Biochemist: What is the target, and where does the binder sit on it?

Structural biologist: It is the LigA protein from Streptomyces, possibly just one domain of it. The binder, a nanobody, is modelled against a mostly helical surface with an adjoining loop. All the structures are computed, and every effect comes from comparing predicted interfaces, so nothing here is measured.

Biochemist: The target sequence is: MTVSKTPEQQWAATQKRLDGLKPAVARFTICDDLDLRSRLAQAKEDAADAENLLRNLTADDAPNRMLYEQRAETARTALAEAQKAFDAKAVVLRFTAIPRRELEELQAKHPASEQEESEGADFSINTFAPALISAASLDGMPVDYAQHCMDTWSSADARGLWQAAWSIQHAARTDLGKG

The starting nanobody, numbered sequentially along its chain, is: DVQLVESGGGLVQAGGSLRVSCAASGRIDAGYIVGWFRQAPGKEREFVAAIDLFFRTKYYADSVKGRFTISRDSAKNTVYLQMNSLKPEDTAVYYCAASTPRNVDDFFRPENIEYWGQGTQVTVSS

Predicted starting complex, target first:
């Protein structure tokens, strides 16, 4: 191996690349319009079905190929329209990983109660979750509002909000093989 | 990545009790739902029990309610299934399962599970 740079020069170049890495971002999307959500879900199903039928055509199906192509194009157009309508009404919240030391310090401020520990909890869910949601928010969500979400939103929406903030803390940028 | 290893299966008489354990390697934390499925010979894999590690809510299939109890020991990163009043119908391979669904209902479907254990045999003799 031929080395044209000193170890210090090689590290400086590597450090610049590391310092330039973008932080991982999780998105949490919420939409209260049930009709838009249903329309989007159906359009996704229809598009997937139409593409699958087109992909599986055989030579015996050649007389019908144009019909299947038209169905697929119609489904793609309907999906694009449904997606656009959904995106216009949806609210997107964004979260990022906080530094490891800050995460550990934050978690340490919210120890599980004795009862929570007996149920298997590692920390106080009721106080740590809103603290983390706020600390990880790229939208600047204050902790009072995060608490409000956890207290008043449906179980599924509260879990989703927590999941977005919590999971990004553990998303590795080195896991290239994850399925 | 998460690896799940079951243990504690075996042969037990009807009416008896058995506890199976699922030890996790890797990160199993408050973002996960962890639970148990079982598969009897010639049958599809079916949901048995789950615990939501965030809300700590426990879920049971109707066929095991009142007889089975799921619990977690976070210090050992282990989930347990205590099976009491066992019946021959409970004979199956029991699989530990883990995933991070947005809605807990998605956990009840085997196709939505992210991580499976290898399974442990539970046999209940009459």
């Amino acid at each position: 191996m031929t080395v044209s740079k000193t170890p210090e020069q090689q590290w400086a170049a590597t450090q610049k690349r590391l310092d330039g890495l973008k932080p991982a971002v999780a998105r949490f999307t919420i939409c209260d319009d049930l009709d838009l959500r249903s329309r989007l879900a159906q359009a996704k199903e229809d598009a997937a079905d139409a593409e699958n039928l087109l992909r599986n055509l055989t030579a015996d199906d050649a007389p019908n190929r144009m019909l299947y192509e038209q169905r697929a194009e119609t489904a793609r157009t309907a999906l694009a329209e449904a997606q656009k309508a959904f995106d216009a009404k949806a609210v997107v919240l964004r979260f990022t990983a906080i530094p490891r030391r800050e995460l550990e310090e934050l978690q340490a401020k919210h120890p599980a109660s004795e009862q929570e520990e007996s149920e298997g909890a590692d920390f106080s869910i009721n106080t740590f979750a809103p603290a983390l949601i706020s600390a990880a928010s790229l939208d600047g969500m204050p902790v009072d509002y995060a608490q409000h979400c956890m207290d008043t939103w449906s179980s599924a929406d509260a879990r989703g909000l927590w999941q977005a903030a919590w999971s990004i803390q553990h998303a590795a940028r080195t896991d290239l093989g994850k399925g | 990545d998460v690896q799940l290893v079951e243990s504690g299966g075996g042969l037990v008489q009807a009416g008896g009790s058995l506890r199976v354990s699922c030890a996790a390697s890797g990160r199993i934390d408050a973002g996960y739902i962890v639970g148990w499925f079982r598969q009897a010979p010639g049958k599809e894999r079916e949901f048995v029990a789950a615990i939501d590690l965030f809300f700590r809510t426990k879920y049971y299939a109707d066929s095991v309610k009142g007889r089975f109890t799921i619990s977690r020991d976070s210090a050992k990163n282990t989930v347990y299934l205590q099976m009491n009043s066992l019946k021959p119908e409970d004979t199956a391979v029991y699989y530990c399962a883990a995933s991070t669904p947005r809605n807990v209902d998605d956990f009840f479907r085997p196709e939505n599970i992210e991580y499976w254990g290898q399974g442990t045999q539970v046999t209940v003799s009459s």

Take D52W in the nanobody's CDR2, where the aspartate forms a salt bridge with the target's R159. True or false: this mutation would boost the binder's predicted affinity.

Structural biologist: False; predicted affinity falls sharply, and the mutant has no reliable docked position. Tryptophan removes the negative charge that pairs with the arginine and adds a large ring, and either could be responsible. The starting design stays.

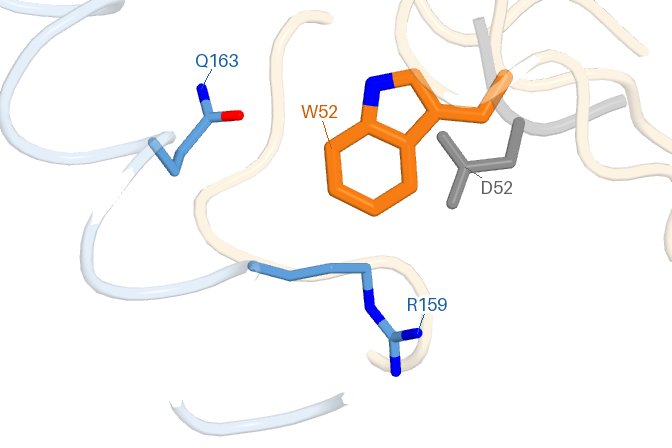
D52W beside the target's R159 and Q163, with the old side chain in gray, the new one in orange and target residues in blue. In every panel, a dashed line is a polar contact in that particular model; the text follows the consensus of the predictions, so the two can differ.

Biochemist: The binder's R56, also in CDR2, rests against the target's E119 and A121 and forms a salt bridge with E119. Comment on whether R56V favors or disfavors binding.

Structural biologist: It is predicted to favor binding. Valine gives up the salt bridge but still touches both residues. An exposed ion pair can be worth little once the costs of shedding water and immobilizing a long side chain are paid, so a compact nonpolar group may suit this spot better. R56V is carried forward into the best design so far.

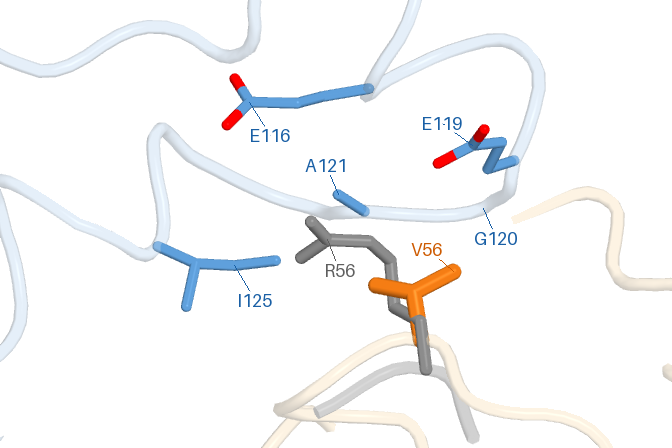
R56V with the target's E119, G120, A121 and I125.

Biochemist: In CDR1, the binder's A30 lies against the target's F123, and its backbone hydrogen-bonds to the target's W162. So if I introduce A30M, does binding go down?

Structural biologist: Yes, in the prediction it drops a long way, and the nanobody cannot be placed with confidence. Methionine is a reasonable partner for aromatic rings, but I suspect it is too long for a spot where the backbone comes so close to the target. Alanine stays.

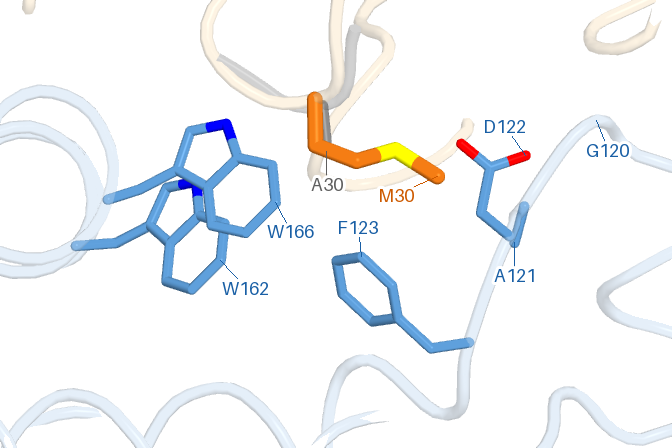
A30M near the target's D122, F123, W162 and W166.

Biochemist: The binder's R102, in CDR3, makes a salt bridge with the target's D157. True or false: relative to the best design so far, R102Q would favor binding.

Structural biologist: True, according to the prediction. Glutamine hydrogen-bonds to the backbone of the target's A156 and nestles against A156 and G160. Elsewhere in the binder, Y32 gains a backbone hydrogen bond to the target's R159, and N103 comes to rest on A156. The shorter, neutral side chain probably lets the loop settle closer to these small helix residues. R102Q is kept alongside R56V.

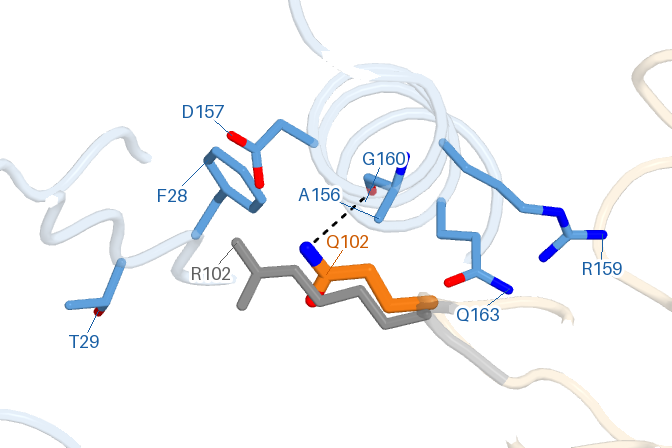
R102Q with the target's A156, D157, R159 and G160.

Biochemist: In this updated design, the binder's A30 touches both F123 and W162 of the target and keeps its backbone hydrogen bond to W162. Would A30M here be likely to compromise the binder's hold?

Structural biologist: Yes, the modelled hold is much weaker. Methionine lies against the target's D122 and F123, and the contacts with W162 disappear. The binder's Y32 and N103 also lose the contacts they just gained. That suggests the extra bulk shifts the nanobody enough to disturb even CDR3. The mutation is dropped.

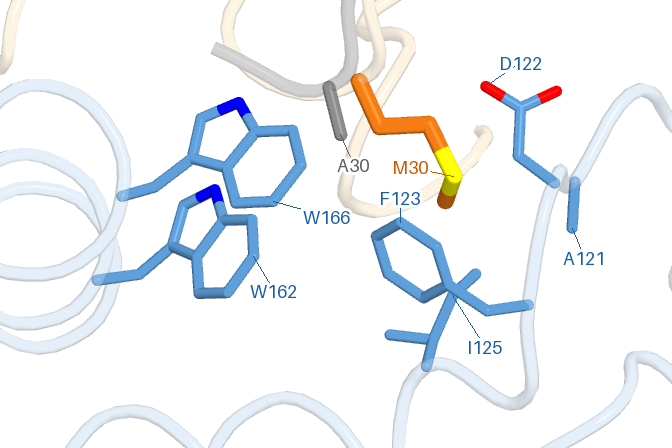
A30M in the design carrying R56V and R102Q, with the target's D122, F123 and W162.

Biochemist: The binder's F55, in CDR2, leans on the target's R159. True or false: F55R would raise predicted affinity.

Structural biologist: False; predicted affinity goes down. The new arginine hydrogen-bonds to the backbone of the target's M150 but no longer leans on R159. The binder's F54 picks up contact with R159 while losing the target's A129, and the binder's Y32 loses its hydrogen bond to R159. An aromatic ring is probably a better neighbor for that arginine than another positive charge, so phenylalanine remains.

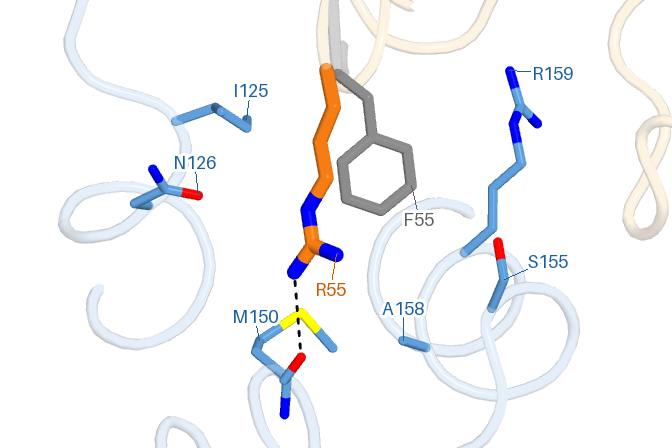
F55R with the target's M150, S155, A158 and R159.

Biochemist: Return to the binder's D52 and its salt bridge with the target's R159. Comment on whether D52Q favors or disfavors binding.

Structural biologist: It strongly disfavors predicted binding, leaving no trustworthy model of the complex. Glutamine is polar and far smaller than tryptophan, yet it fares similarly. Both remove the charge, which points to the salt bridge as the important feature, although both are also larger than aspartate. D52 is retained.

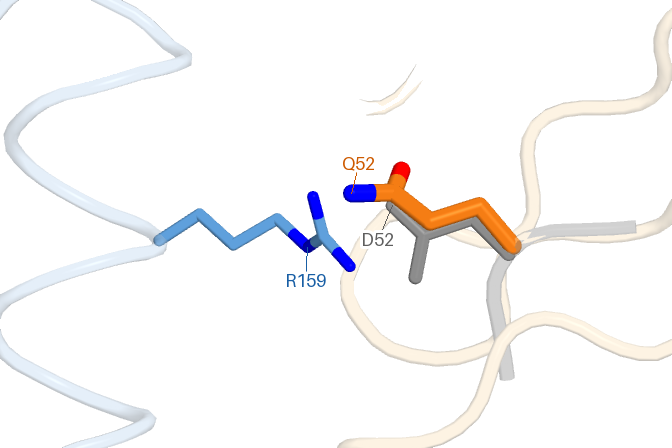
D52Q beside the target's R159.

Biochemist: The binder's I33, in CDR1, also sits against the target's R159. If I introduce I33W, does binding go down?

Structural biologist: Yes, it is predicted to drop steeply, and no convincing binding position emerges. Tryptophan can stack well on arginine, but it needs room. With the binder's D52 and F55 already gathered around R159, the larger ring may simply not fit. Isoleucine stays.

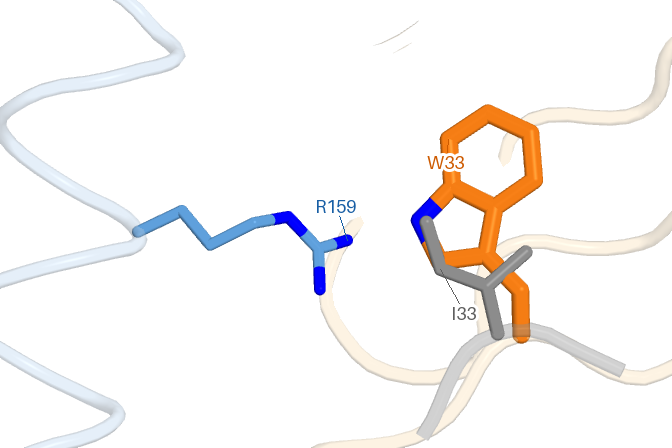
I33W beside the target's R159.

Biochemist: In CDR3, the binder's P101 makes backbone hydrogen bonds to the target's R159 and Q163. True or false: compared with the best design so far, P101V would favor binding.

Structural biologist: True, predicted binding improves. Valine keeps the backbone bond to R159 and loses the one to Q163, so the contacts do not explain the gain. Releasing proline's constraint on the backbone might let the loop sit more comfortably, but that is a guess. P101V joins R56V and R102Q.

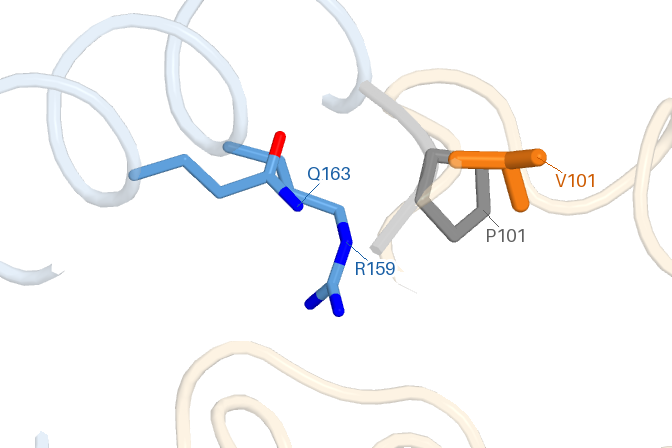
P101V with the target's R159 and Q163.

Biochemist: Next door, the binder's T100 hydrogen-bonds through its backbone to the target's Q163. Would T100Y be likely to loosen the binder's hold?

Structural biologist: Yes, the hold is expected to loosen. Tyrosine hydrogen-bonds to the backbone of Q163 and lies against the target's Q163 and S167, and the binder's V101 gains a backbone bond to Q163. However, the binder's framework residue R72 stops resting on the target's G120. The ring may tilt the nanobody, buying local contacts at the expense of the overall fit. Threonine is kept.

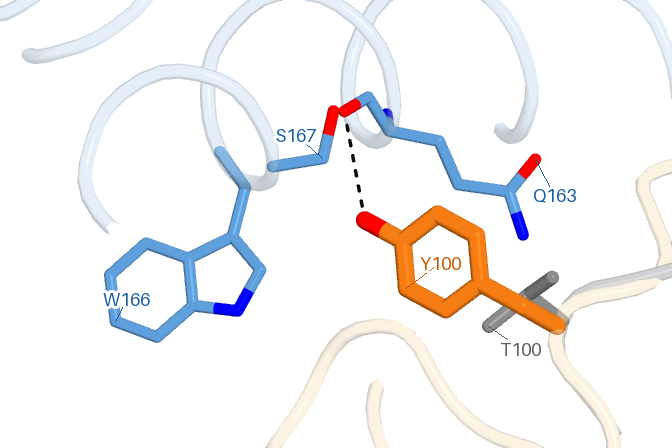
T100Y with the target's Q163, W166 and S167.

Biochemist: The binder's A30 now contacts the target's F123, with its backbone still bonded to the target's W162. True or false: A30F would boost predicted affinity.

Structural biologist: False; predicted affinity plunges, and the nanobody's placement becomes uncertain. Adding a ring among the target's aromatic residues sounds attractive, but as with methionine, the likely trouble is size. A30F is not adopted.

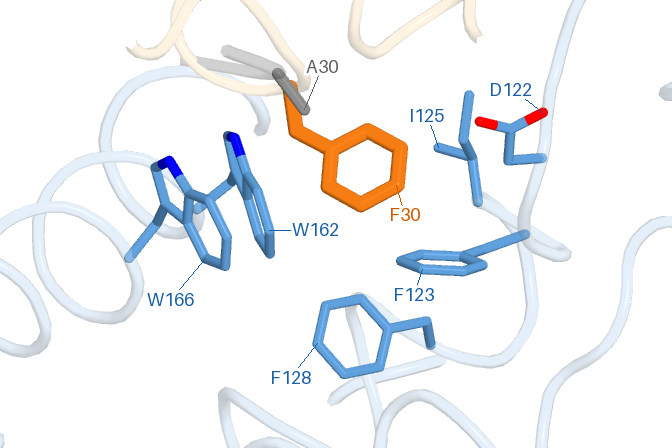
A30F near the target's F123, F128, W162 and W166.

Biochemist: Starting from those same A30 contacts with the target's F123 and W162, comment on whether A30M favors or disfavors binding now that the binder carries P101V.

Structural biologist: It disfavors predicted binding by a wide margin. This time methionine touches the target's F123, W162 and W166 and preserves the backbone bond to W162, so the contacts alone do not account for the loss. Accommodating it may strain the loop. Methionine does badly on each background, and alanine stays.

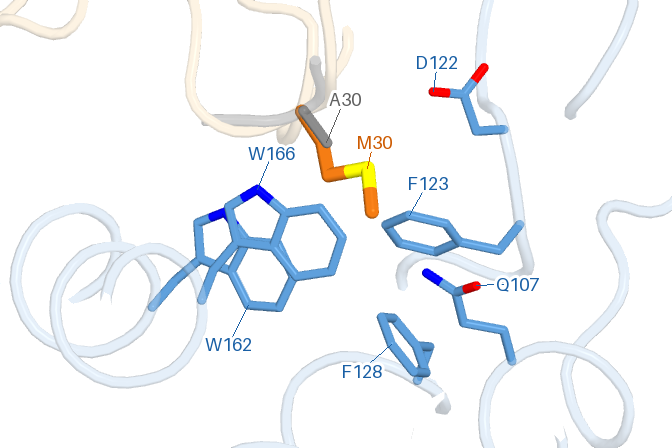
A30M in the design carrying R56V, P101V and R102Q, with the target's F123, W162 and W166.

Biochemist: The binder's G31, in CDR1, makes backbone hydrogen bonds to the target's R159 and Q163. So if I introduce G31P, does binding go down?

Structural biologist: Yes, the prediction shows a large drop, with no dependable arrangement of the two proteins. Proline adds a ring, removes the backbone NH and restricts the angles the chain can adopt. Any of these could spoil a close approach that glycine allows, so glycine remains.

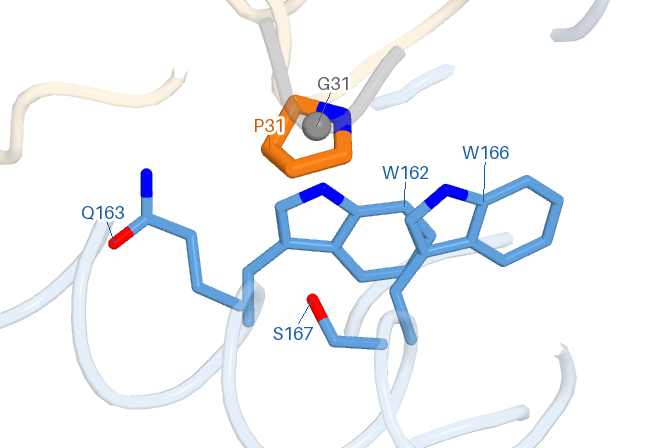
G31P near the target's W162, Q163 and W166.

Biochemist: The binder's D29, also in CDR1, lies against the target's W166 and hydrogen-bonds to it. True or false: relative to the best design so far, D29S would favor binding.

Structural biologist: False; it is predicted to disfavor binding heavily, and the docking becomes unreliable. Serine can form hydrogen bonds, but it is shorter and uncharged, so it may not reach or hold the tryptophan as aspartate does. D29 is kept.

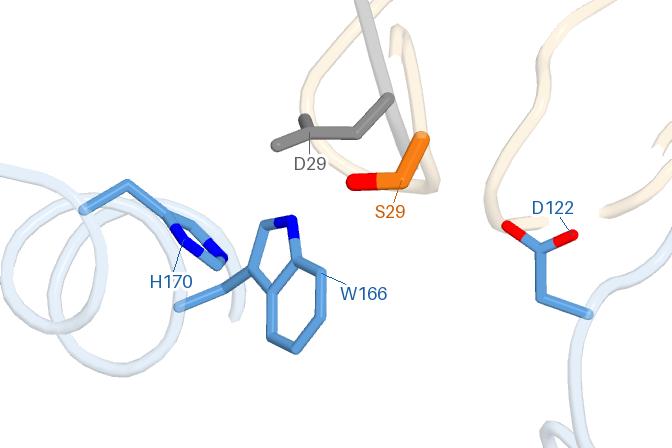
D29S with the target's D122, W166 and H170.

Biochemist: Given that same pairing of the binder's D29 with the target's W166, would D29Y be likely to compromise the hold?

Structural biologist: Yes, the predicted hold is far poorer, and the mutant finds no credible position on the target. Tyrosine offers both a ring and a hydroxyl, yet neither it nor the smaller serine can stand in. I infer that aspartate's particular reach, its charge or both matter here, and it stays.

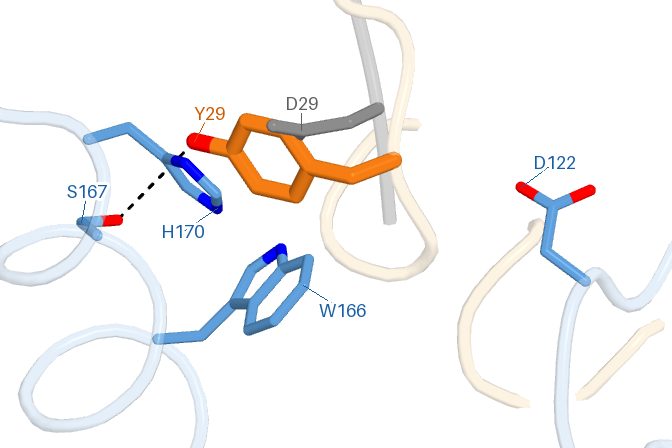
D29Y with the target's W166, S167 and H170.

Biochemist: Which design comes out best overall?

Structural biologist: The one carrying R56V, P101V and R102Q. Its predicted binding is far better than that of the starting nanobody, though the modelled interface is only moderately confident. Its sequence is: DVQLVESGGGLVQAGGSLRVSCAASGRIDAGYIVGWFRQAPGKEREFVAAIDLFFVTKYYADSVKGRFTISRDSAKNTVYLQMNSLKPEDTAVYYCAASTVQNVDDFFRPENIEYWGQGTQVTVSS

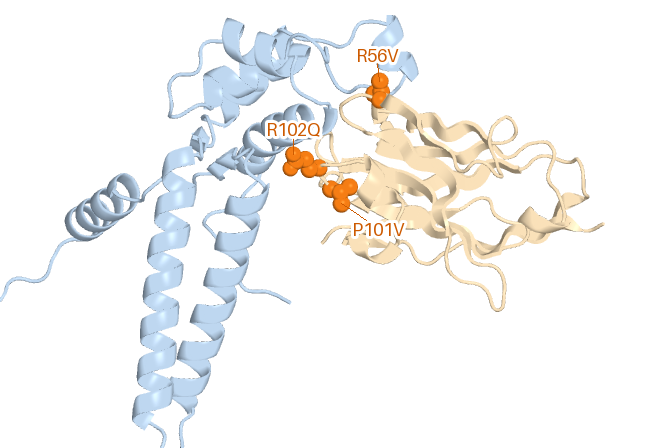
The whole final complex, with the target in pale blue, the binder in pale orange and the side chains that differ from the start as orange spheres.

Biochemist: So what does this target want from a binder?

Structural biologist: The predictions favor a close fit around the target's R159. The binder supplies a negative charge from D52, a moderately sized hydrophobic side chain at I33, an aromatic ring at F55, and backbone hydrogen bonds from G31, Y32 and V101. Against the target's F123, W162, Q163 and W166, they favor aspartate at binder position 29, followed by a small alanine and a glycine.

The binder's F54 covers a hydrophobic patch formed by the target's F123, I125, A129, M150 and W162, and the binder's R72 forms a salt bridge with the target's D122. Neither is mutated here, so their importance is inferred from contacts alone.

Elsewhere on the binder, the predictions prefer compact, neutral side chains: valine at 56 against the target's E119 to A121, threonine at 100, valine at 101, and glutamine at 102 against the target's A156 and G160. They argue against bulk at binder positions 30, 33 and 100, proline at 31, a positive charge at 55, and giving up the aspartate at 29 or 52. Neither an extra contact nor a salt bridge guarantees better predicted binding, since the pairing with the target's R159 appears essential while those with its E119 and D157 can go.